# A helical minibinder against a Brachybacterium phage tail protein

A phenylalanine on one strand of the target, a phage tail protein from Brachybacterium, was the most distinctive residue of the binding site. It lay on a sheet surface rich in threonine and alanine, with charged residues around the margins. The starting design, an 85-residue minibinder, met this surface with its first and third helices.

Target sequence: MPNAIPATPADGNVKVVIATAVAGDIPTLAELTAAVDISCYLTADGFAYAVEQAAITDERLCSTETFNLPGRKTTTLALTGIDNTNSPLEDEYNEMADTLTEGAQRYAVYRSGLPYDAPFAAGQKVRVIPFLTGVKTEIAPEANSVLRSTWATFPNGPSQLVTLAA

Starting binder sequence: GHGGGDSDEELAELIAFIMEILKAMMELLEEALEKGLSIEELRKRMAKITERFSKNPKFSPLAKKIAKQYMKFFEQYIEEEREHQ

This is the structural model for those sequences.
């Protein structure tokens, strides 16, 4: 088995931006350029994203087998990252906390497989998640750690995998 | 030392708690849309979710804060959906 499938490491190859506007189903490069890049704010598990599809149980008279049909999808998203609020670093390095304004409509745009600092370009595939920004929870400070917060979100539209256009 | 290990475990626990309560509330929202639940019934079910997640005393204040905020989001979201139906 010398022919293991080659793989891309996750570290350094995830880009996440928070856009304030995405007019259509596919974000434009202009909308992405205007978005706040939070890739370097996020903790390693800071893009906590899940889609669960409930099974619709089919209980028929002739059911020797239970048939599970795909039901409605439930999307959850929580964002965890560096929070420099009130710190001397706040003026230059608090973009994540600044853009995640409670109650505001935002759009998470997630790209993997290319370096985090590679610009968005046509042909790239991204996940787009519209959400209302929810409650912020400051993570209890510990020695030898940095200050971080977790934001709950309310995904209020479909999570879509799209291909960027020019 | 390895104090980062304990911090990582506490962060993972917080994220997992948030994701679980969000899952429960989003499932409730989907049911409310499918069955046409009244806002009053939605509030009652949200209160039961809040009670369930508040049994963890470490996160009880967080559960209440999230649920209060999500109830506002759900009321707005459902009204908009029903006006477009």
């Amino acid at each position: 088995m010398p022919n293991a499938i080659p793989a891309t490491p996750a570290d350094g190859n995830v880009k996440v931006v928070i856009a304030t506007a995405v007019a259509g189903d596919i974000p434009t490069l202009a909308e992405l350029t205007a978005a706040v890049d939070i890739s370097c704010y996020l903790t390693a598990d800071g893009f906590a994203y899940a889609v669960e599809q409930a099974a619709i149980t089919d209980e028929r008279l002739c059911s020797t087998e239970t048939f599970n049909l795909p039901g409605r999808k439930t999307t959850t998203l929580a964002l965890t990252g560096i929070d420099n609020t009130n710190s001397p670093l706040e003026d230059e390095y608090n973009e994540m906390a600044d853009t995640l304004t409670e109650g505001a409509q935002r759009y998470a745009v997630y790209r993997s497989g290319l370096p985090y600092d590679a610009p968005f370009a046509a042909g790239q595939k991204v996940r787009v998640i519209p959400f209302l920004t929810g409650v912020k929870t400051e993570i209890a400070p510990e020695a030898n750690s940095v200050l971080r917060s977790t934001w709950a979100t309310f995904p209020n539209g479909p999570s879509q995998l799209v291909t960027l256009a020019a | 030392g390895h104090g980062g290990g304990d911090s990582d475990e506490e962060l993972a626990e917080l994220i997992a708690f948030i994701m679980e309560i969000l899952k429960a509330m989003m499932e409730l929202l989907e049911e409310a849309l499918e069955k046409g639940l009244s806002i009053e019934e939605l509030r009652k079910r949200m209160a039961k979710i809040t009670e369930r997640f508040s049994k963890n005393p470490k996160f009880s204040p967080l559960a209440k804060k999230i649920a209060k905020q999500y109830m506002k989001f759900f009321e707005q979201y459902i009204e908009e959906e029903r006006e477009h139906q």

All structures and binding outcomes described here came from computational prediction, and none was measured. Each candidate carried one edit to the binder and was compared with the best design so far, initially the starting design.

## The central sheet and the binder's amino terminus

With Phe73Met in place, predicted binding to the target was weaker than for the starting design. Phe73, on the binder's third helix, had rested against target Leu132, Gly134 and Phe154. The methionine candidate could not be placed reliably on the target, so its contacts were unknown. A flat ring may suit this patch better than a flexible chain, since glycine leaves the target's backbone exposed.

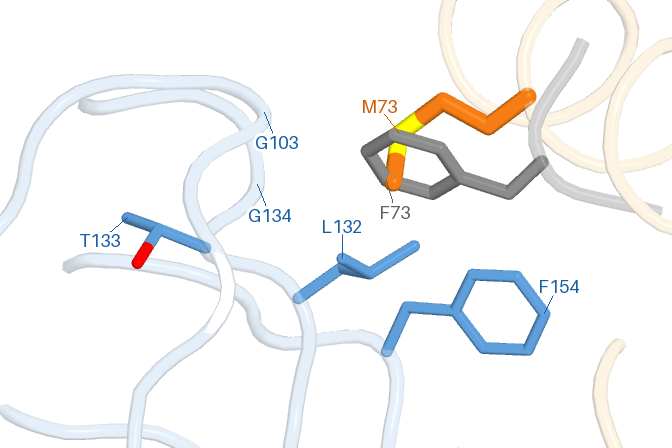
Phe73Met near target Leu132, Gly134 and Phe154, with the old side chain in gray, the new one in orange and target residues in blue. The close-ups each come from a single predicted structure, whose polar contacts are dashed; the description keeps to bonds found in a majority of the models.

On this prediction, Leu22Met made binding much weaker. Leu22, in the middle of the first helix, had sat against target Thr76 and Ala152, and no dependable binding arrangement emerged for the candidate. Both side chains are hydrophobic, so the size of the loss suggested that the compact, branched shape of leucine mattered over these small residues.

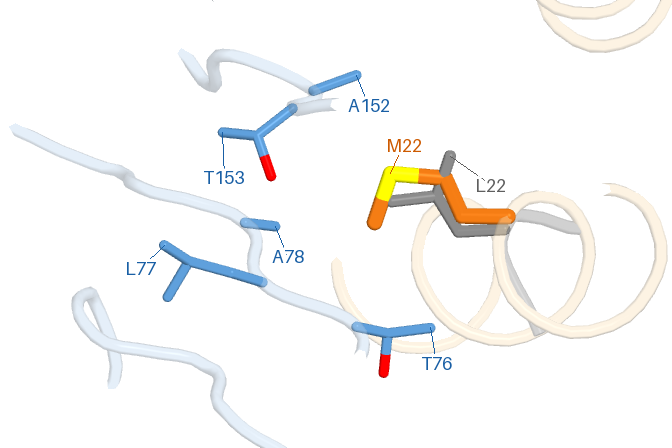
Leu22Met with target Thr76, Ala78 and Ala152.

When Met19Leu was introduced, the modelled complex was weaker. Met19, one helical turn from Leu22, had reached target Ala48, Tyr49 and Thr76. The position of the edited binder was uncertain, but leucine may have lacked the reach and flexibility to span these strands. Methionine and leucine thus did not appear interchangeable at either position.

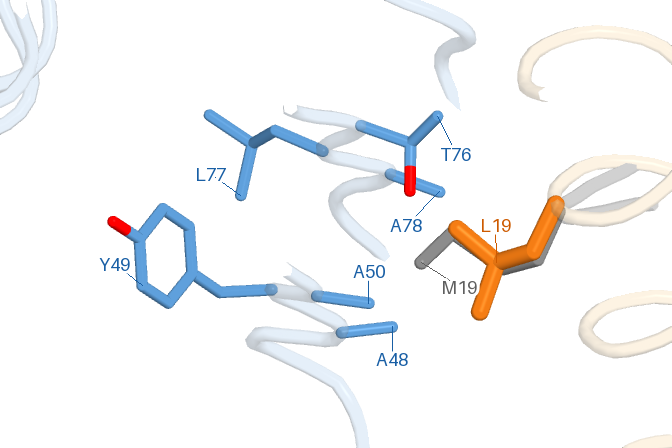
Met19Leu with target Ala48, Tyr49 and Thr76.

Predicted binding, given Gly1Ser, stayed level. Neither residue made a lasting contact with the target from the loop at the binder's amino terminus, which was consistent with the lack of effect. The edit was not kept.

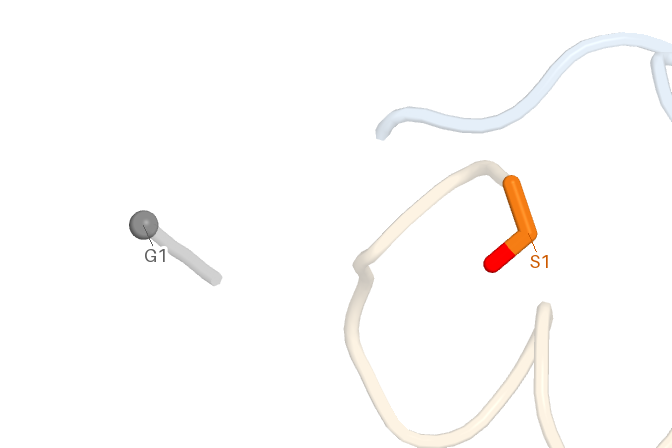
Gly1Ser, with the old binder laid onto the new pose and no target residue near enough to be drawn.

Upon Leu14Gln, the complex was predicted to form less readily. Leu14, on the first helix, had lain against target Thr137 and Ile139. Glutamine only grazed these residues and Thr150, and binder Leu11 lost its contact with target Thr80. The polar amide was probably a poor substitute for a hydrocarbon side chain here, and may have loosened the neighbouring turn as well.

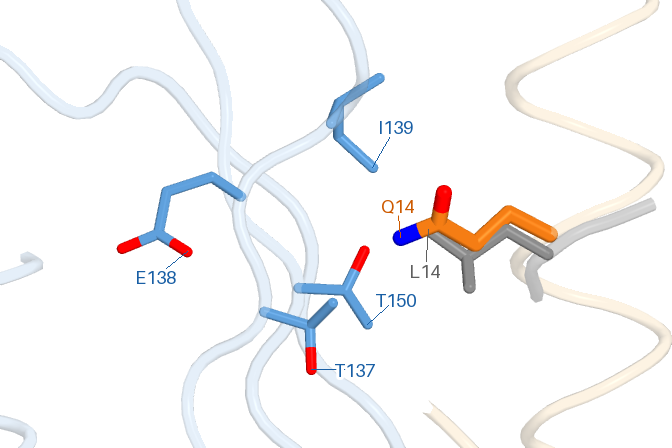
Leu14Gln with target Thr137, Ile139 and Thr150.

Swapping in Phe74Val left a design expected to bind more weakly. Phe74 belonged to the aromatic cluster on the third helix that surrounded target Phe154. The candidate gave no trustworthy placement, leaving the cause open. Valine may have been too short to reach the target ring, and it is also less favorable in a helix. The starting design remained the best design so far.

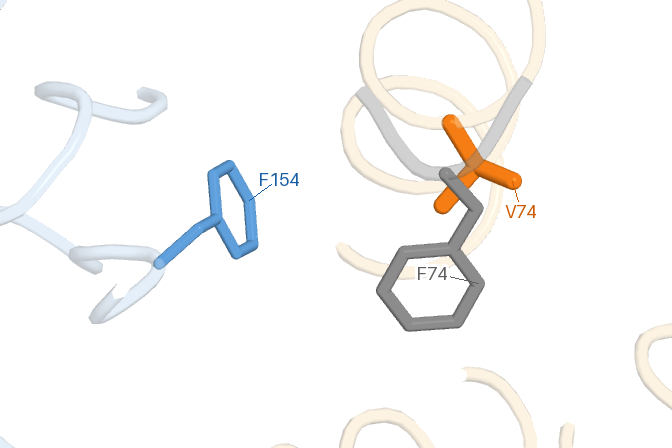
Phe74Val beside target Phe154.

## The charged margins of the site

With Glu10Phe in place, computed binding was far weaker than for the best design so far. Glu10, early in the first helix, had been close to the like charge of target Glu142. Phenylalanine removed that pairing, yet the binder could no longer be positioned with any certainty. The contacts did not explain so large a loss, although a bulky nonpolar ring may be ill suited to this polar edge.

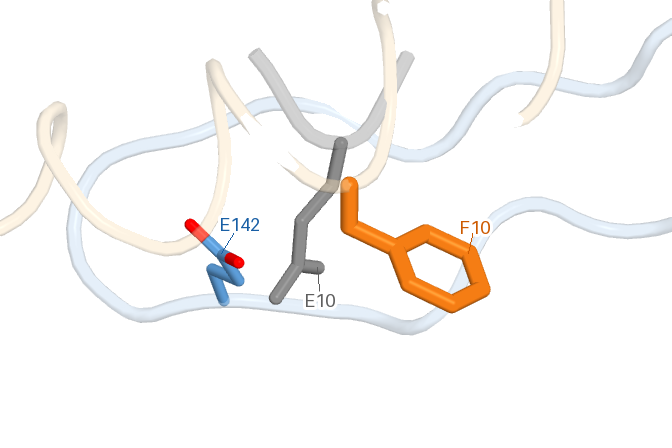
Glu10Phe near target Glu142, with the variant laid onto the earlier design's pose.

On this prediction, Glu30Asn made binding stronger. Glu30, late in the first helix, had formed a salt bridge with target Arg72. Asparagine gave up the charge pair but still touched Arg72, and it made hydrogen bonds to target Thr74 and the backbone of Lys73. Binder Glu34 also came into contact with Arg72. A shorter, neutral side chain may have fitted more easily against the strand, although the contacts did not establish which change mattered. The edit was carried forward.

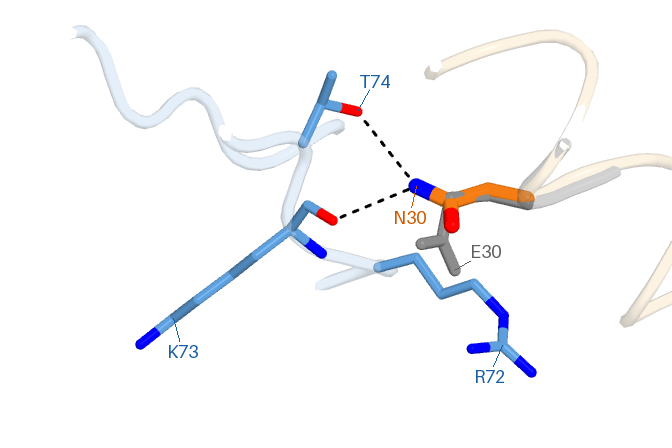
Glu30Asn with target Arg72, Lys73 and Thr74.

When Glu10Lys was introduced, the predicted complex was about as tight as for the best design so far, which now contained Asn30. Lysine replaced the like-charge pairing with a salt bridge to target Glu142. Binder Ile18 also gained contact with target Ala152, and binder Met26 with target Pro155. Charge pairs at an edge are often screened by water, which could explain the absence of a gain. Position 10 appeared to accept either charge but not phenylalanine, and Glu10 was retained.

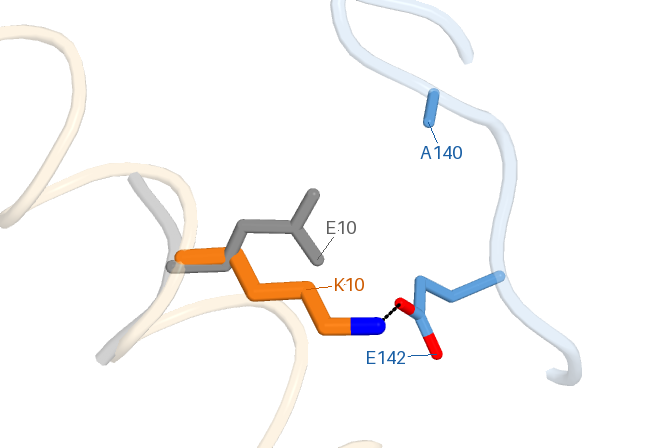
Glu10Lys with target Ala140 and Glu142.

Modelled binding, given Leu11Glu, rose. Leu11, on the first helix, had contacted target Thr43, Thr80 and Ile139. Glutamate preserved those contacts while adding a hydrogen bond to Thr43 and a salt bridge to target Arg148. Further along the helix, binder Leu14 reached target Thr150 and binder Ile18 reached target Ala152. The gain plausibly came from a side chain whose carbon stem could lie on the surface while its carboxylate met polar partners. This candidate, with both Glu11 and Asn30, became the best design so far.

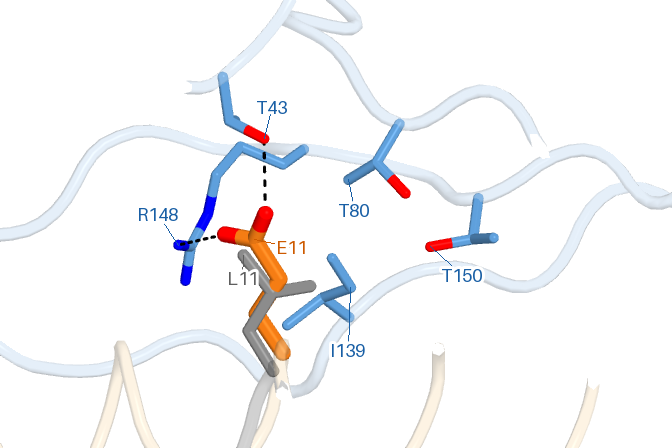
Leu11Glu with target Thr43, Thr80, Ile139 and Arg148.

Upon Asp6Lys, the complex was computed to form about as readily as before. Asp6, at the start of the first helix, had made no persistent target contact, whereas lysine touched target Glu142. Binder Asp8 also formed a salt bridge with target Arg148, and binder Met26 met target Pro155. These additions were probably too peripheral to matter, and the edit was not adopted.

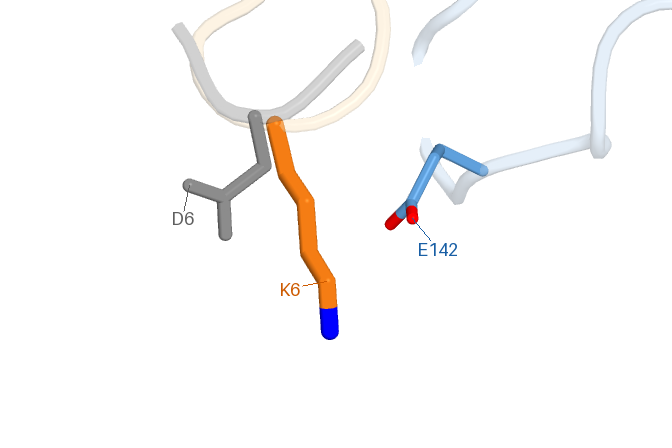
Asp6Lys beside target Glu142.

Swapping in Glu34Asp left an equally good predicted binder. At the far end of the first helix, aspartate kept both the contact and the salt bridge that glutamate had made with target Arg72. Elsewhere, binder Asp6 approached the like charge of target Glu142, and binder Leu14 lost contact with target Ile139. Neither these shifts nor the shorter side chain had an evident net effect, and Glu34 stayed.

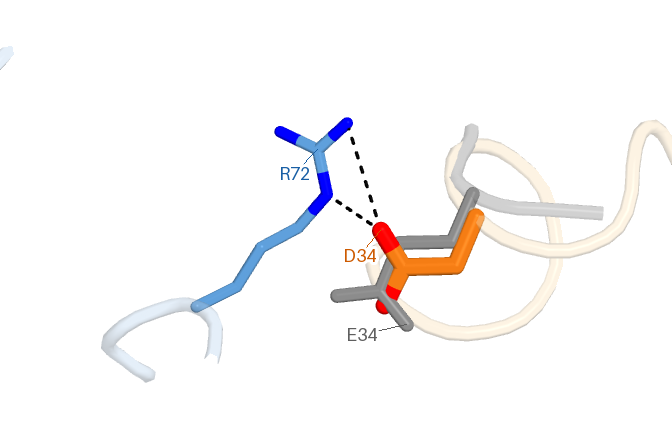
Glu34Asp beside target Arg72.

With Glu34Trp in place, predicted binding was about the same as for the best design so far. Tryptophan made no consistent target contact, so the salt bridge to Arg72 disappeared, and binder Leu62 also lost contact with target Thr137. Together with the aspartate result, this implied that the charge pair at position 34 contributed little. The edit was not kept.

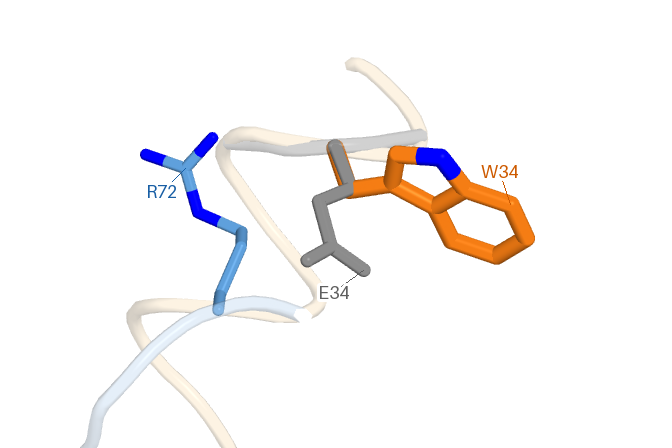
Glu34Trp near target Arg72.

On this prediction, Ser7His made no real difference to binding. Ser7, near the start of the first helix, had touched target Glu142, while histidine touched target Ser145 instead. Exchanging one loop contact for another apparently had little consequence at this edge, and Ser7 was retained.

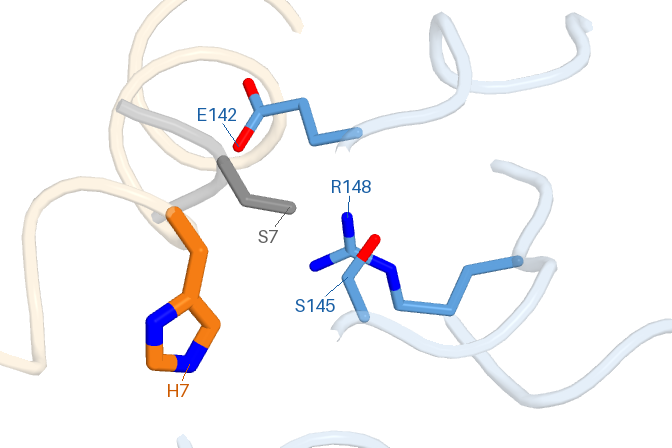
Ser7His with target Glu142, Ser145 and Arg148.

## The Phe154 patch and the Thr74 strand

When Phe73Arg was introduced, the modelled complex was weaker. In the best design so far, Phe73 covered target Gly103, Leu132, Gly134 and Phe154. Arginine still met Leu132 and Phe154 but left both glycines, and binder Gln69 no longer lay against target Glu102. Since uncharged methionine had also weakened predicted binding, the missing ring was a likelier shared cause than the added charge. Phe73 was retained.

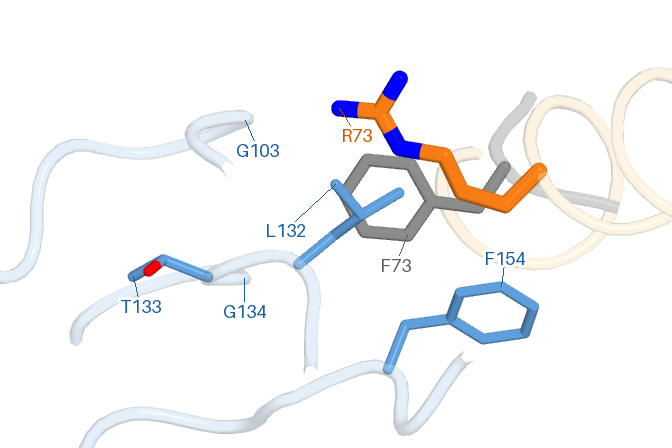
Phe73Arg with target Gly103, Leu132, Gly134 and Phe154.

Computed binding, given Asn30Thr, stayed level. Threonine kept the contact with target Arg72 but lacked the hydrogen bonds that asparagine had made to Thr74 and the Lys73 backbone. Those bonds therefore appeared dispensable. The earlier gain at this position more likely came from replacing glutamate with a smaller, uncharged residue. Asn30 remained in the design.

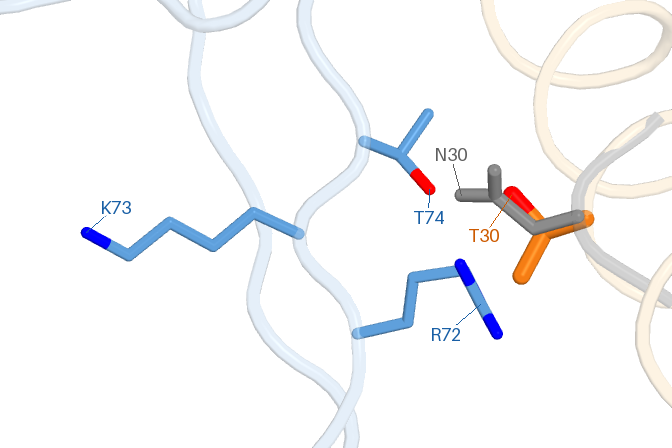
Asn30Thr with target Arg72, Lys73 and Thr74.

Upon Met26Gln, the complex was expected to form less readily. Met26, on the first helix, had bridged target Thr74 and Phe154. Glutamine maintained both contacts and added a hydrogen bond to the backbone of target Pro155, while binder Ile66 lost contact with target Val135. The new bond probably did not repay the cost of placing a polar amide against the aromatic ring, and the edit was not adopted.

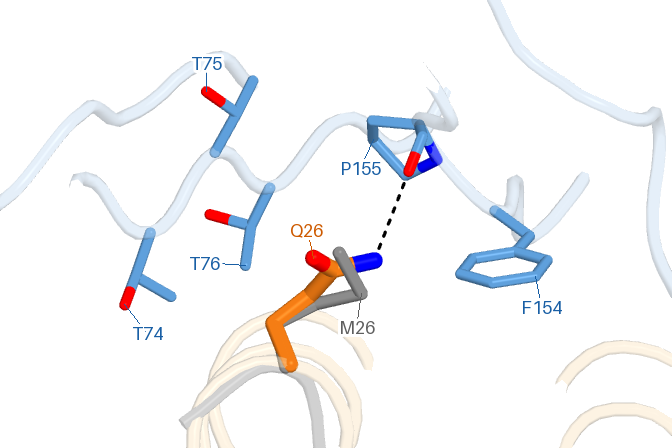
Met26Gln with target Thr74, Phe154 and Pro155.

## The complete interface

The best design overall carried Leu11Glu and Glu30Asn. Its predicted binding was far stronger than that of the starting design, and its interface was modelled with confidence.

Final binder sequence: GHGGGDSDEEEAELIAFIMEILKAMMELLNEALEKGLSIEELRKRMAKITERFSKNPKFSPLAKKIAKQYMKFFEQYIEEEREHQ

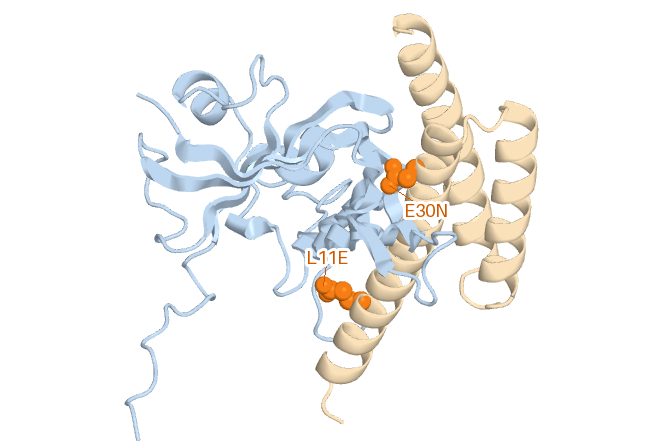
The whole final complex, with the target in pale blue, the binder in pale orange and the side chains that differ from the start as orange spheres.

## What the predictions favored on this target

The predictions favored a hydrophobic centre with closely matched side-chain shapes. On the binder's first helix, this meant leucine at 14 against target Thr137 and Ile139, methionine at 19 across Ala48, Tyr49 and Thr76, and leucine at 22 over Thr76 and Ala152. Target Phe154 was best served by methionine at binder position 26 and phenylalanines at 73 and 74. Binder Leu29, Tyr70 and Tyr77 also contacted that ring, and Gln69 made hydrogen bonds to target Glu102 and the Val135 backbone, but these positions were not varied.

At the margins, the predictions favored glutamate at binder position 11, within reach of target Thr43 and Arg148, and a small neutral residue, asparagine or threonine, at 30 beside target Arg72. Binder positions 1, 6, 7 and 34 tolerated the edits tried, and position 10 accepted either charge.

The changes to avoid, on these predictions, were glutamine at 14 or 26, exchanges of leucine and methionine at 19 or 22, loss of the ring at 73 or 74, and phenylalanine at 10. An added salt bridge or hydrogen bond was not enough by itself to improve predicted binding.